# A nanobody against a globin domain

The target is a globin-family domain. Its binding site consists of two helical stretches, one running into a short loop, where hydrophobic side chains lie among acidic ones.

Target sequence: MKLSDLLSIHESLELAAERVDDLVPLVYERFFALRPDARALFGNDALGRGRMFNETLTMILECTQEVGYLEGIVEREVGDHREYGATLSMYESYFEAVVQAMQDAVGESWTPSHEESWRRQLKHLMSIVARHAQIADGPLNH

Starting nanobody: QVQLVESGGGLVQPGRSLRLSCAASGYDISSHPMAWYRQAPGKQRELVASITSTGRTRYADSVKGRFTISRDNGKNTVYLQMNSLKPEDTAVYYCNVQFLDYWGQGTQVTVSS

Computed backbone of the complex, before any changes:
């Protein structure tokens, strides 16, 4: 992660903290609007929704490179309920919902720099998810 | 390794005060918002108070005017001053690096006559 991205993400979270108590309802409302079919999978698991969001932000802010931690998250969320292709599309929609929720929470103080930094970090996480899904479906390759 | 350690909970009579502390190690809280949550038996965990790195605060309606969140970045510590305690405040209180998956173990507060 570039230092400028880390600072930008920290700033947007500080701005969000001034306006909202909890980002999780905002994220999942956006996610379910993008993916109505996801409501059946995630709509009754408030603890799981909170945990997934908290872990996502923790990985972004701590600049973690620990593939095993993210792999554990992916295995828990993926292995019980989804086909490989549906899983990737679901994560793409989830990460889009995260950006939209941050924009909602930050409001008028949201900048193109905030958006670029968030999208860059979530693209990086998406590449990790995609690599893990490849390993789960076929031979171990990189 | 990030660790948050809450202390200061206990059993008190209604109308009394307690002060909770949350000492962080392995994470510098000075540039990040911090929060206190609570969870009563059979209920969902709820936000009690939050404080930004610059000292701006938010409170749940049920505790406004009675509770005060504060931080001492030099000690890497967050506090919750709880005045005029009510039986409804009985819960396990958790410290949280806000929005992140860093939680303390919790400290029990019991308000009983």
């Amino acid at each position: 992660m570039k230092l400028s991205d880390l600072l930008s993400i920290h700033e947007s979270l500080e701005l969000a903290a001034e306006r909202v108590d909890d980002l999780v309802p905002l994220v999942y409302e956006r996610f379910f609007a993008l993916r109505p079919d996801a409501r059946a999978l995630f709509g009754n698991d408030a603890l799981g929704r909170g945990r997934m969001f908290n872990e996502t932000l923790t990985m972004i802010l701590e600049c973690t490179q620990e593939v095993g931690y993210l792999e554990g998250i992916v295995e828990r969320e993926v292995g019980d309920h989804r086909e490989y292709g549906a899983t990737l599309s679901m994560y793409e929609s989830y990460f889009e919902a995260v950006v939209q929720a941050m924009q909602d929470a930050v409001g008028e103080s949201w900048t193109p720099s905030h958006e670029e930094s968030w999208r860059r970090q979530l693209k990086h996480l998406m590449s990790i998810v995609a690599r893990h899904a490849q390993i789960a479906d076929g031979p171990l390759n990189h | 390794q990030v660790q948050l350690v809450e202390s200061g909970g206990g059993l008190v009579q209604p109308g009394r005060s307690l002060r909770l502390s949350c000492a962080a190690s392995g994470y510098d809280i000075s540039s990040h918002p911090m929060a206190w949550y609570r969870q009563a038996p059979g209920k969902q965990r709820e936000l009690v108070a939050s404080i930004t790195s610059t000292g701006r605060t938010r409170y749940a309606d049920s505790v406004k005017g009675r509770f005060t969140i504060s931080r001492d970045n030099g000690k890497n510590t967050v506090y919750l001053q709880m005045n005029s305690l009510k039986p409804e405040d009985t819960a396990v209180y958790y410290c949280n690096v806000q929005f992140l998956d860093y939680w303390g173990q919790g400290t029990q507060v019991t308000v009983s006559s």

All structures and binding effects here are computed estimates that experiments would have to confirm. Numbering is sequential along each chain, not by an antibody scheme.

Initially, the binder's CDR1 and CDR2 loops lie along target Glu14 to Asp21, while CDR3 reaches from Leu13 and Leu23 to the helix spanning Asn54 to Glu62. Substitutions are always in the binder, and each mutant is compared with the working design, the best so far.

## The first helix and its loop

Relative to the starting design, R56T with F99W strengthens the predicted association. Binder Phe99 rests against target Leu13, Ala17 and Leu23; the larger Trp99 also reaches Ala16, Val20 and Phe53, keeping the backbone hydrogen bond to Asn54. Binder Thr56 still touches target Glu18 but lacks arginine's salt bridge. Fuller hydrophobic burial may explain the gain, though this pair cannot separate the effects. Both substitutions enter the working design.

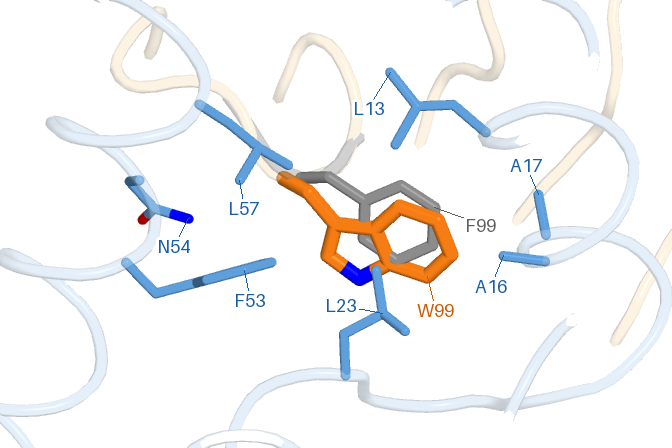
F99W beside target Leu13, Ala17, Leu23 and Phe53, with the old side chain gray, the new orange and target residues blue. Each close-up shows one of several predicted models, with close polar atoms joined by dashes; a bond that most other predictions lack is treated as absent in the text.

As for R58Y, the binder ends up with far worse predicted binding. Binder Arg58 forms a salt bridge with target Asp21, hydrogen-bonds to the Glu18 backbone and touches Val20. The mutant cannot be placed reliably, plausibly because neutral tyrosine cannot replace that charge pairing.

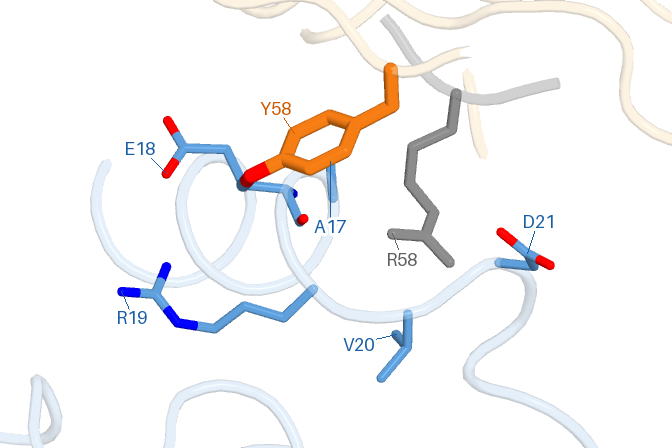
R58Y near target Glu18, Val20 and Asp21.

T52I against the working design is a predicted tie. Isoleucine meets target Ala17 and Glu18 just as threonine does, so the hydroxyl seems dispensable. Thr52 stays.

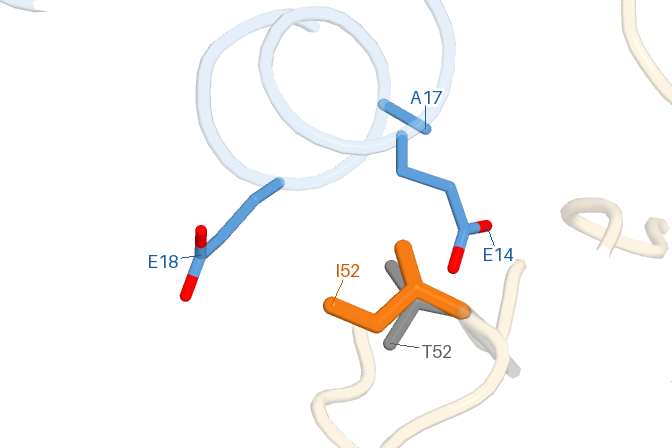
T52I beside target Ala17 and Glu18.

According to the model, P33H with S53H likely diminishes binding greatly. Binder Pro33 sits against target Glu14 and Ala17, and Ser53 hydrogen-bonds to Glu14. The histidines may crowd the helix, but without a dependable structure neither can be singled out.

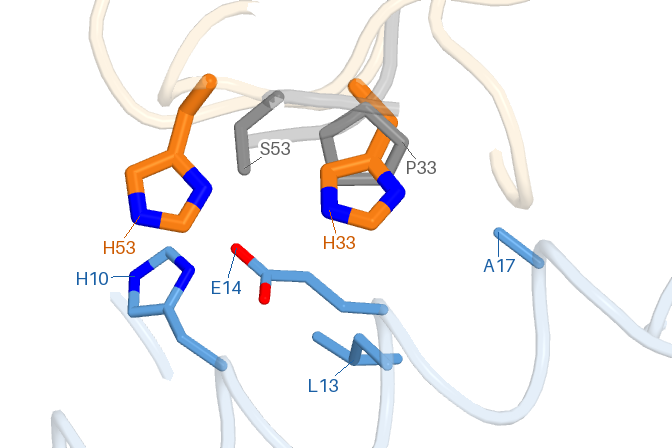
P33H and S53H near target Glu14 and Ala17.

## The second helix and the CDR2 contacts

With T52P and L100D, predicted binding goes down sharply. Binder Thr52 touches target Ala17 and Glu18, and Leu100 lies against Leu57 and Leu61. The mutant's placement is uncertain; proline may distort CDR2, and aspartate would bring charge to a hydrophobic patch.

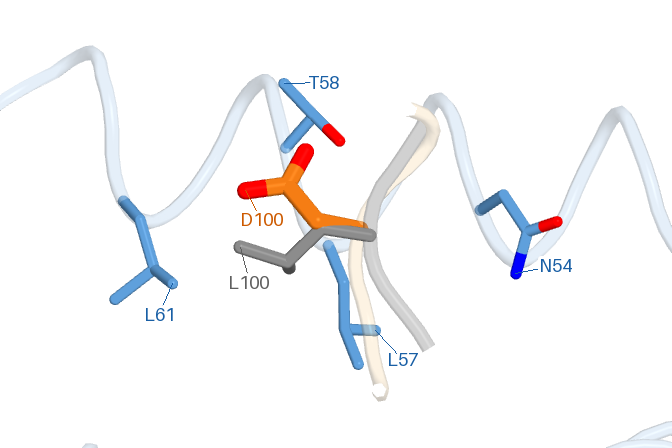
L100D, overlaid on the earlier design's pose, near target Leu57 and Leu61.

Incorporating R58G with D101E is expected to reduce affinity greatly, and no trustworthy complex emerges. Glycine removes the side chain that pairs with target Asp21, while glutamate retains the binder's negative charge beside target Glu55. Either could contribute.

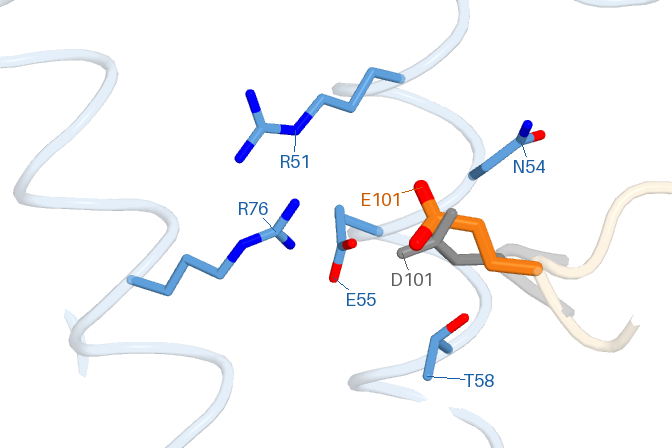
D101E near target Asn54, Glu55 and Thr58.

Relative to the working design, D101E with Y102D greatly weakens the modelled association. Binder Tyr102 leans on target Thr58 and hydrogen-bonds to Glu62. The mutant's position is unresolved, but two acids facing target Glu55 and Glu62 would plausibly be repelled.

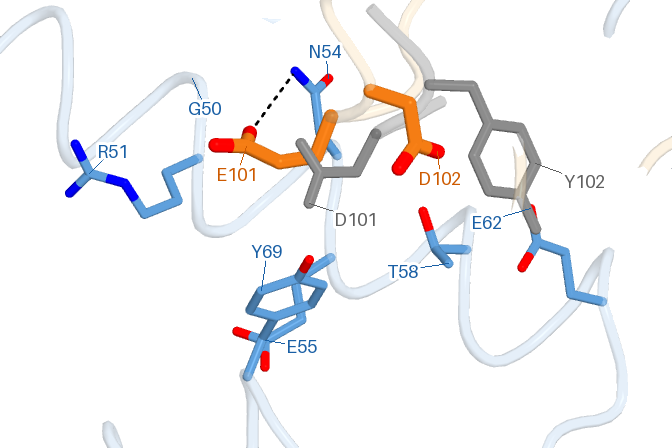
D101E and Y102D near target Glu55, Thr58 and Glu62.

## CDR1 beside target His10

As for H32S, the binder is predicted to bind about as well as before. Binder His32 hydrogen-bonds to target His10, whereas serine only grazes His10 and Glu14. That bond apparently adds little, and the substitution is not kept.

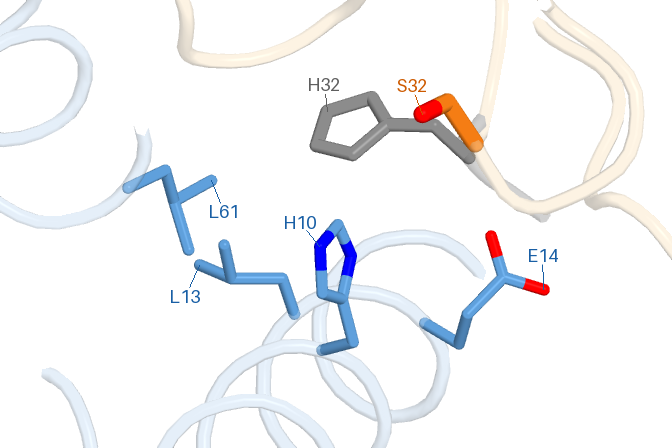
H32S near target His10 and Glu14.

Between H32N and the working design, the predicted advantage goes to the mutant. Asparagine also loses the His10 bond and makes only marginal contact. Elsewhere, binder Trp99 gains a hydrogen bond to the target Leu13 backbone and contact with Asp21, and Arg58 settles against Glu18. The benefit may be indirect, since local contacts do not explain why asparagine outdoes serine. Asn32 joins the working design.

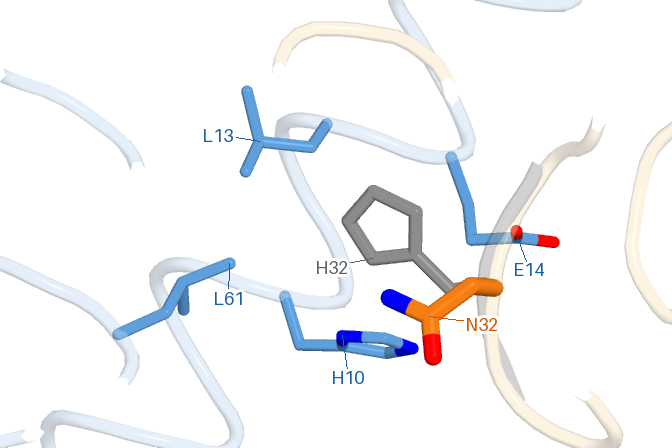
H32N near target His10, Leu13 and Glu14.

## CDR3 between the helices

The model suggests that W99Y with D101N likely diminishes binding severely. Binder Tyr99 gains target Leu57 and a hydrogen bond to the Ala17 backbone, but loses tryptophan's bonds to Leu13 and Asn54 and its contacts with Ala16 and the loop. Binder Asn101 replaces a like-charge encounter with a hydrogen bond to target Glu55. That looks favorable, so suspicion falls on the smaller ring, without proof.

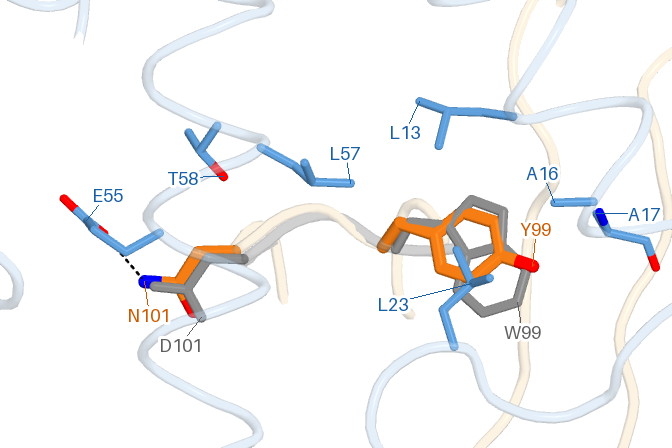
W99Y and D101N among target Leu13, Ala17, Leu23 and Glu55.

With L100W, computed binding drops steeply. Tryptophan keeps target Leu61 but trades Leu57 for His10, and neighboring binder Trp99 loses its bond to Leu13. The ring seems too bulky for leucine's place.

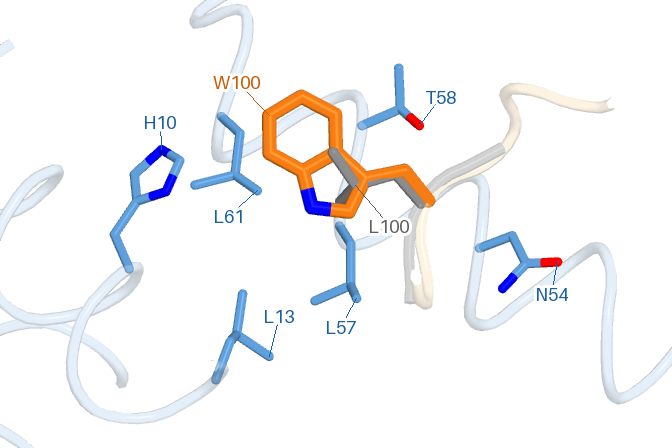
L100W near target His10, Leu57 and Leu61.

## The flank from target Glu14 to Asp21

Incorporating S31G with T56R should leave predicted affinity about the same. Binder position 31 hardly reaches target His10 and Glu14 as either residue. Arg56 restores the salt bridge to target Glu18 without evident benefit, and neither substitution is retained.

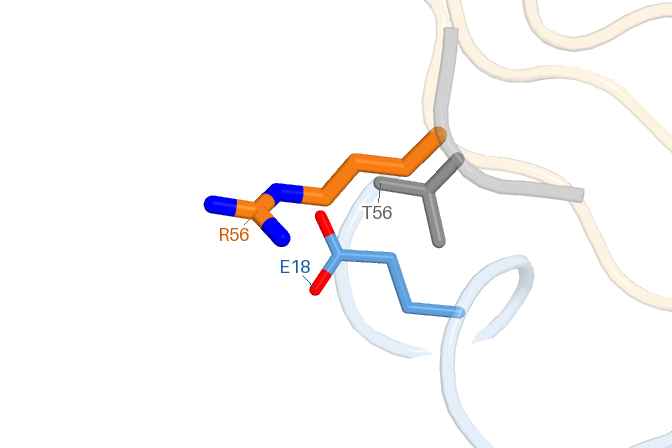
T56R beside target Glu18.

Relative to the working design, R58M with L100G weakens the predicted association drastically, leaving no credible binding arrangement. Methionine cannot form a salt bridge with target Asp21, and glycine has no side chain to cover Leu57 and Leu61. Both losses may matter.

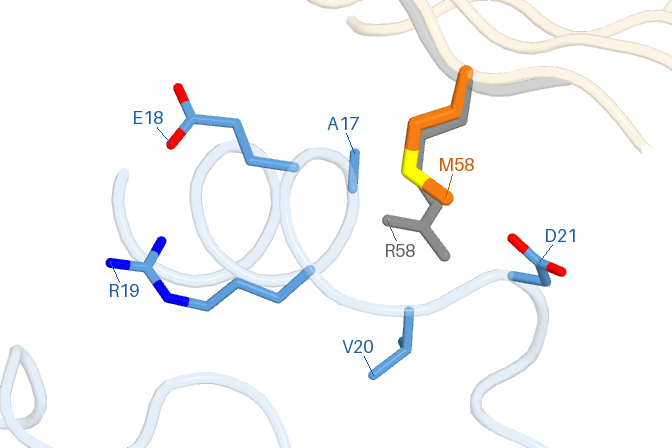
R58M, overlaid on the earlier design's pose, near target Glu18, Val20 and Asp21.

As for S50D with S53V, modelled binding ends up far worse. Binder Ser50 only brushes target Ala17, but aspartate would add negative charge to an acidic neighborhood. Valine lacks the hydroxyl that Ser53 offers target Glu14. With no reliable structure, both explanations remain tentative.

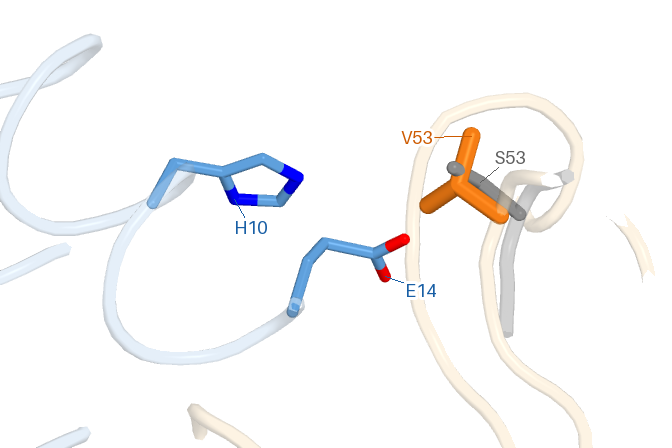
S53V, overlaid on the earlier design's pose, near target His10 and Glu14.

T56R alone ties with the working design in predicted binding, so Thr56 remains. The salt bridge to target Glu18 returns, but perhaps competing water offsets its value. This suggests that Trp99 supplied the first mutant's gain.

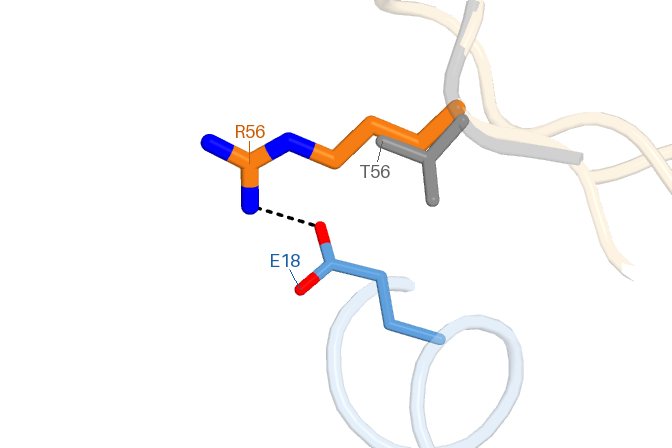
T56R next to target Glu18.

## Around target Asp21, Glu55 and Glu14

By the model's estimate, Q98K with D101K likely enhances binding. Binder Gln98 scarcely meets the target, whereas Lys98 hydrogen-bonds to the Asp21 backbone. Lys101 turns the like-charge pairing with target Glu55 into a salt bridge and keeps the backbone bond to Thr58. Binder Trp103 gains a hydrogen bond to Asn54, though Trp99 loses Val20 and Asp21. Better charge matching probably helps, but neither lysine is tested alone. Both enter the working design.

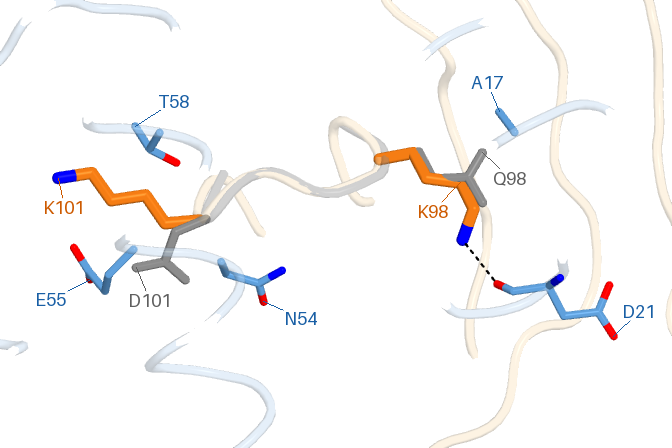
Q98K and D101K near target Asp21, Glu55 and Thr58.

With S53R, predicted binding stays put. Arginine keeps the backbone hydrogen bond to target Glu14 and replaces serine's side-chain bond with packing, forming no salt bridge. Neighboring binder Thr52 and Thr54 gain Glu14 contacts, perhaps compensating. Thus neither small size nor a hydroxyl seems essential here. Ser53 is kept.

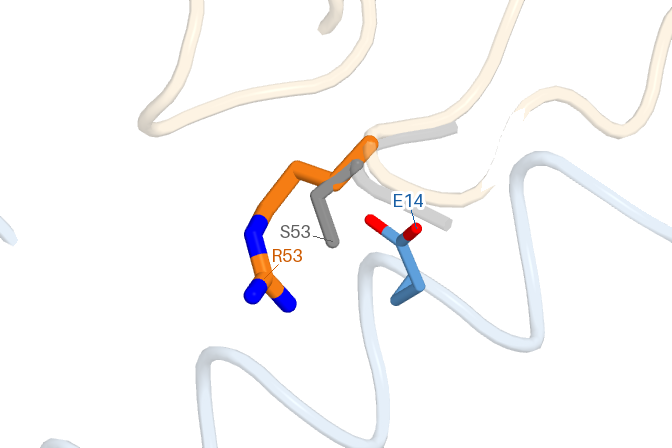
S53R beside target Glu14.

## What this target wants from a binder

The best design carries H32N, R56T, Q98K, F99W and D101K. Its interface is modelled confidently, and its predicted binding is far better than the starting design's.

Final nanobody: QVQLVESGGGLVQPGRSLRLSCAASGYDISSNPMAWYRQAPGKQRELVASITSTGTTRYADSVKGRFTISRDNGKNTVYLQMNSLKPEDTAVYYCNVKWLKYWGQGTQVTVSS

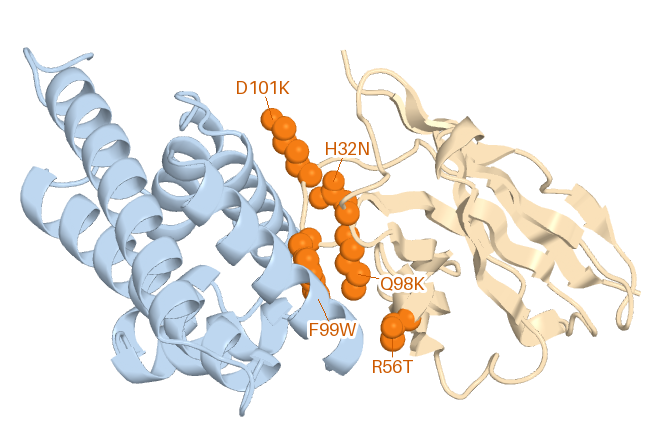
The final complex, with the target pale blue, the binder pale orange and side chains that differ from the start as orange spheres.

The predictions favor a hydrophobic center: binder Trp99 against target Leu13, Ala16, Ala17, Leu23 and Phe53, and the more modest Leu100 against Leu57 and Leu61. Around it, they favor Arg58 paired with target Asp21, and Lys98 and Lys101 together, facing Asp21 and Glu55. Binder Pro33 and Tyr102 are worth preserving, though neither is changed alone.

Asparagine is preferred at binder position 32, while positions 52, 53 and 56 tolerate some variation. Positive charge is not rewarded everywhere, since arginine at 53 or 56 brings no predicted gain. The models argue against replacing Arg58 or enlarging Leu100 and, less directly, against shrinking Trp99 or adding acidic side chains opposite this acidic surface.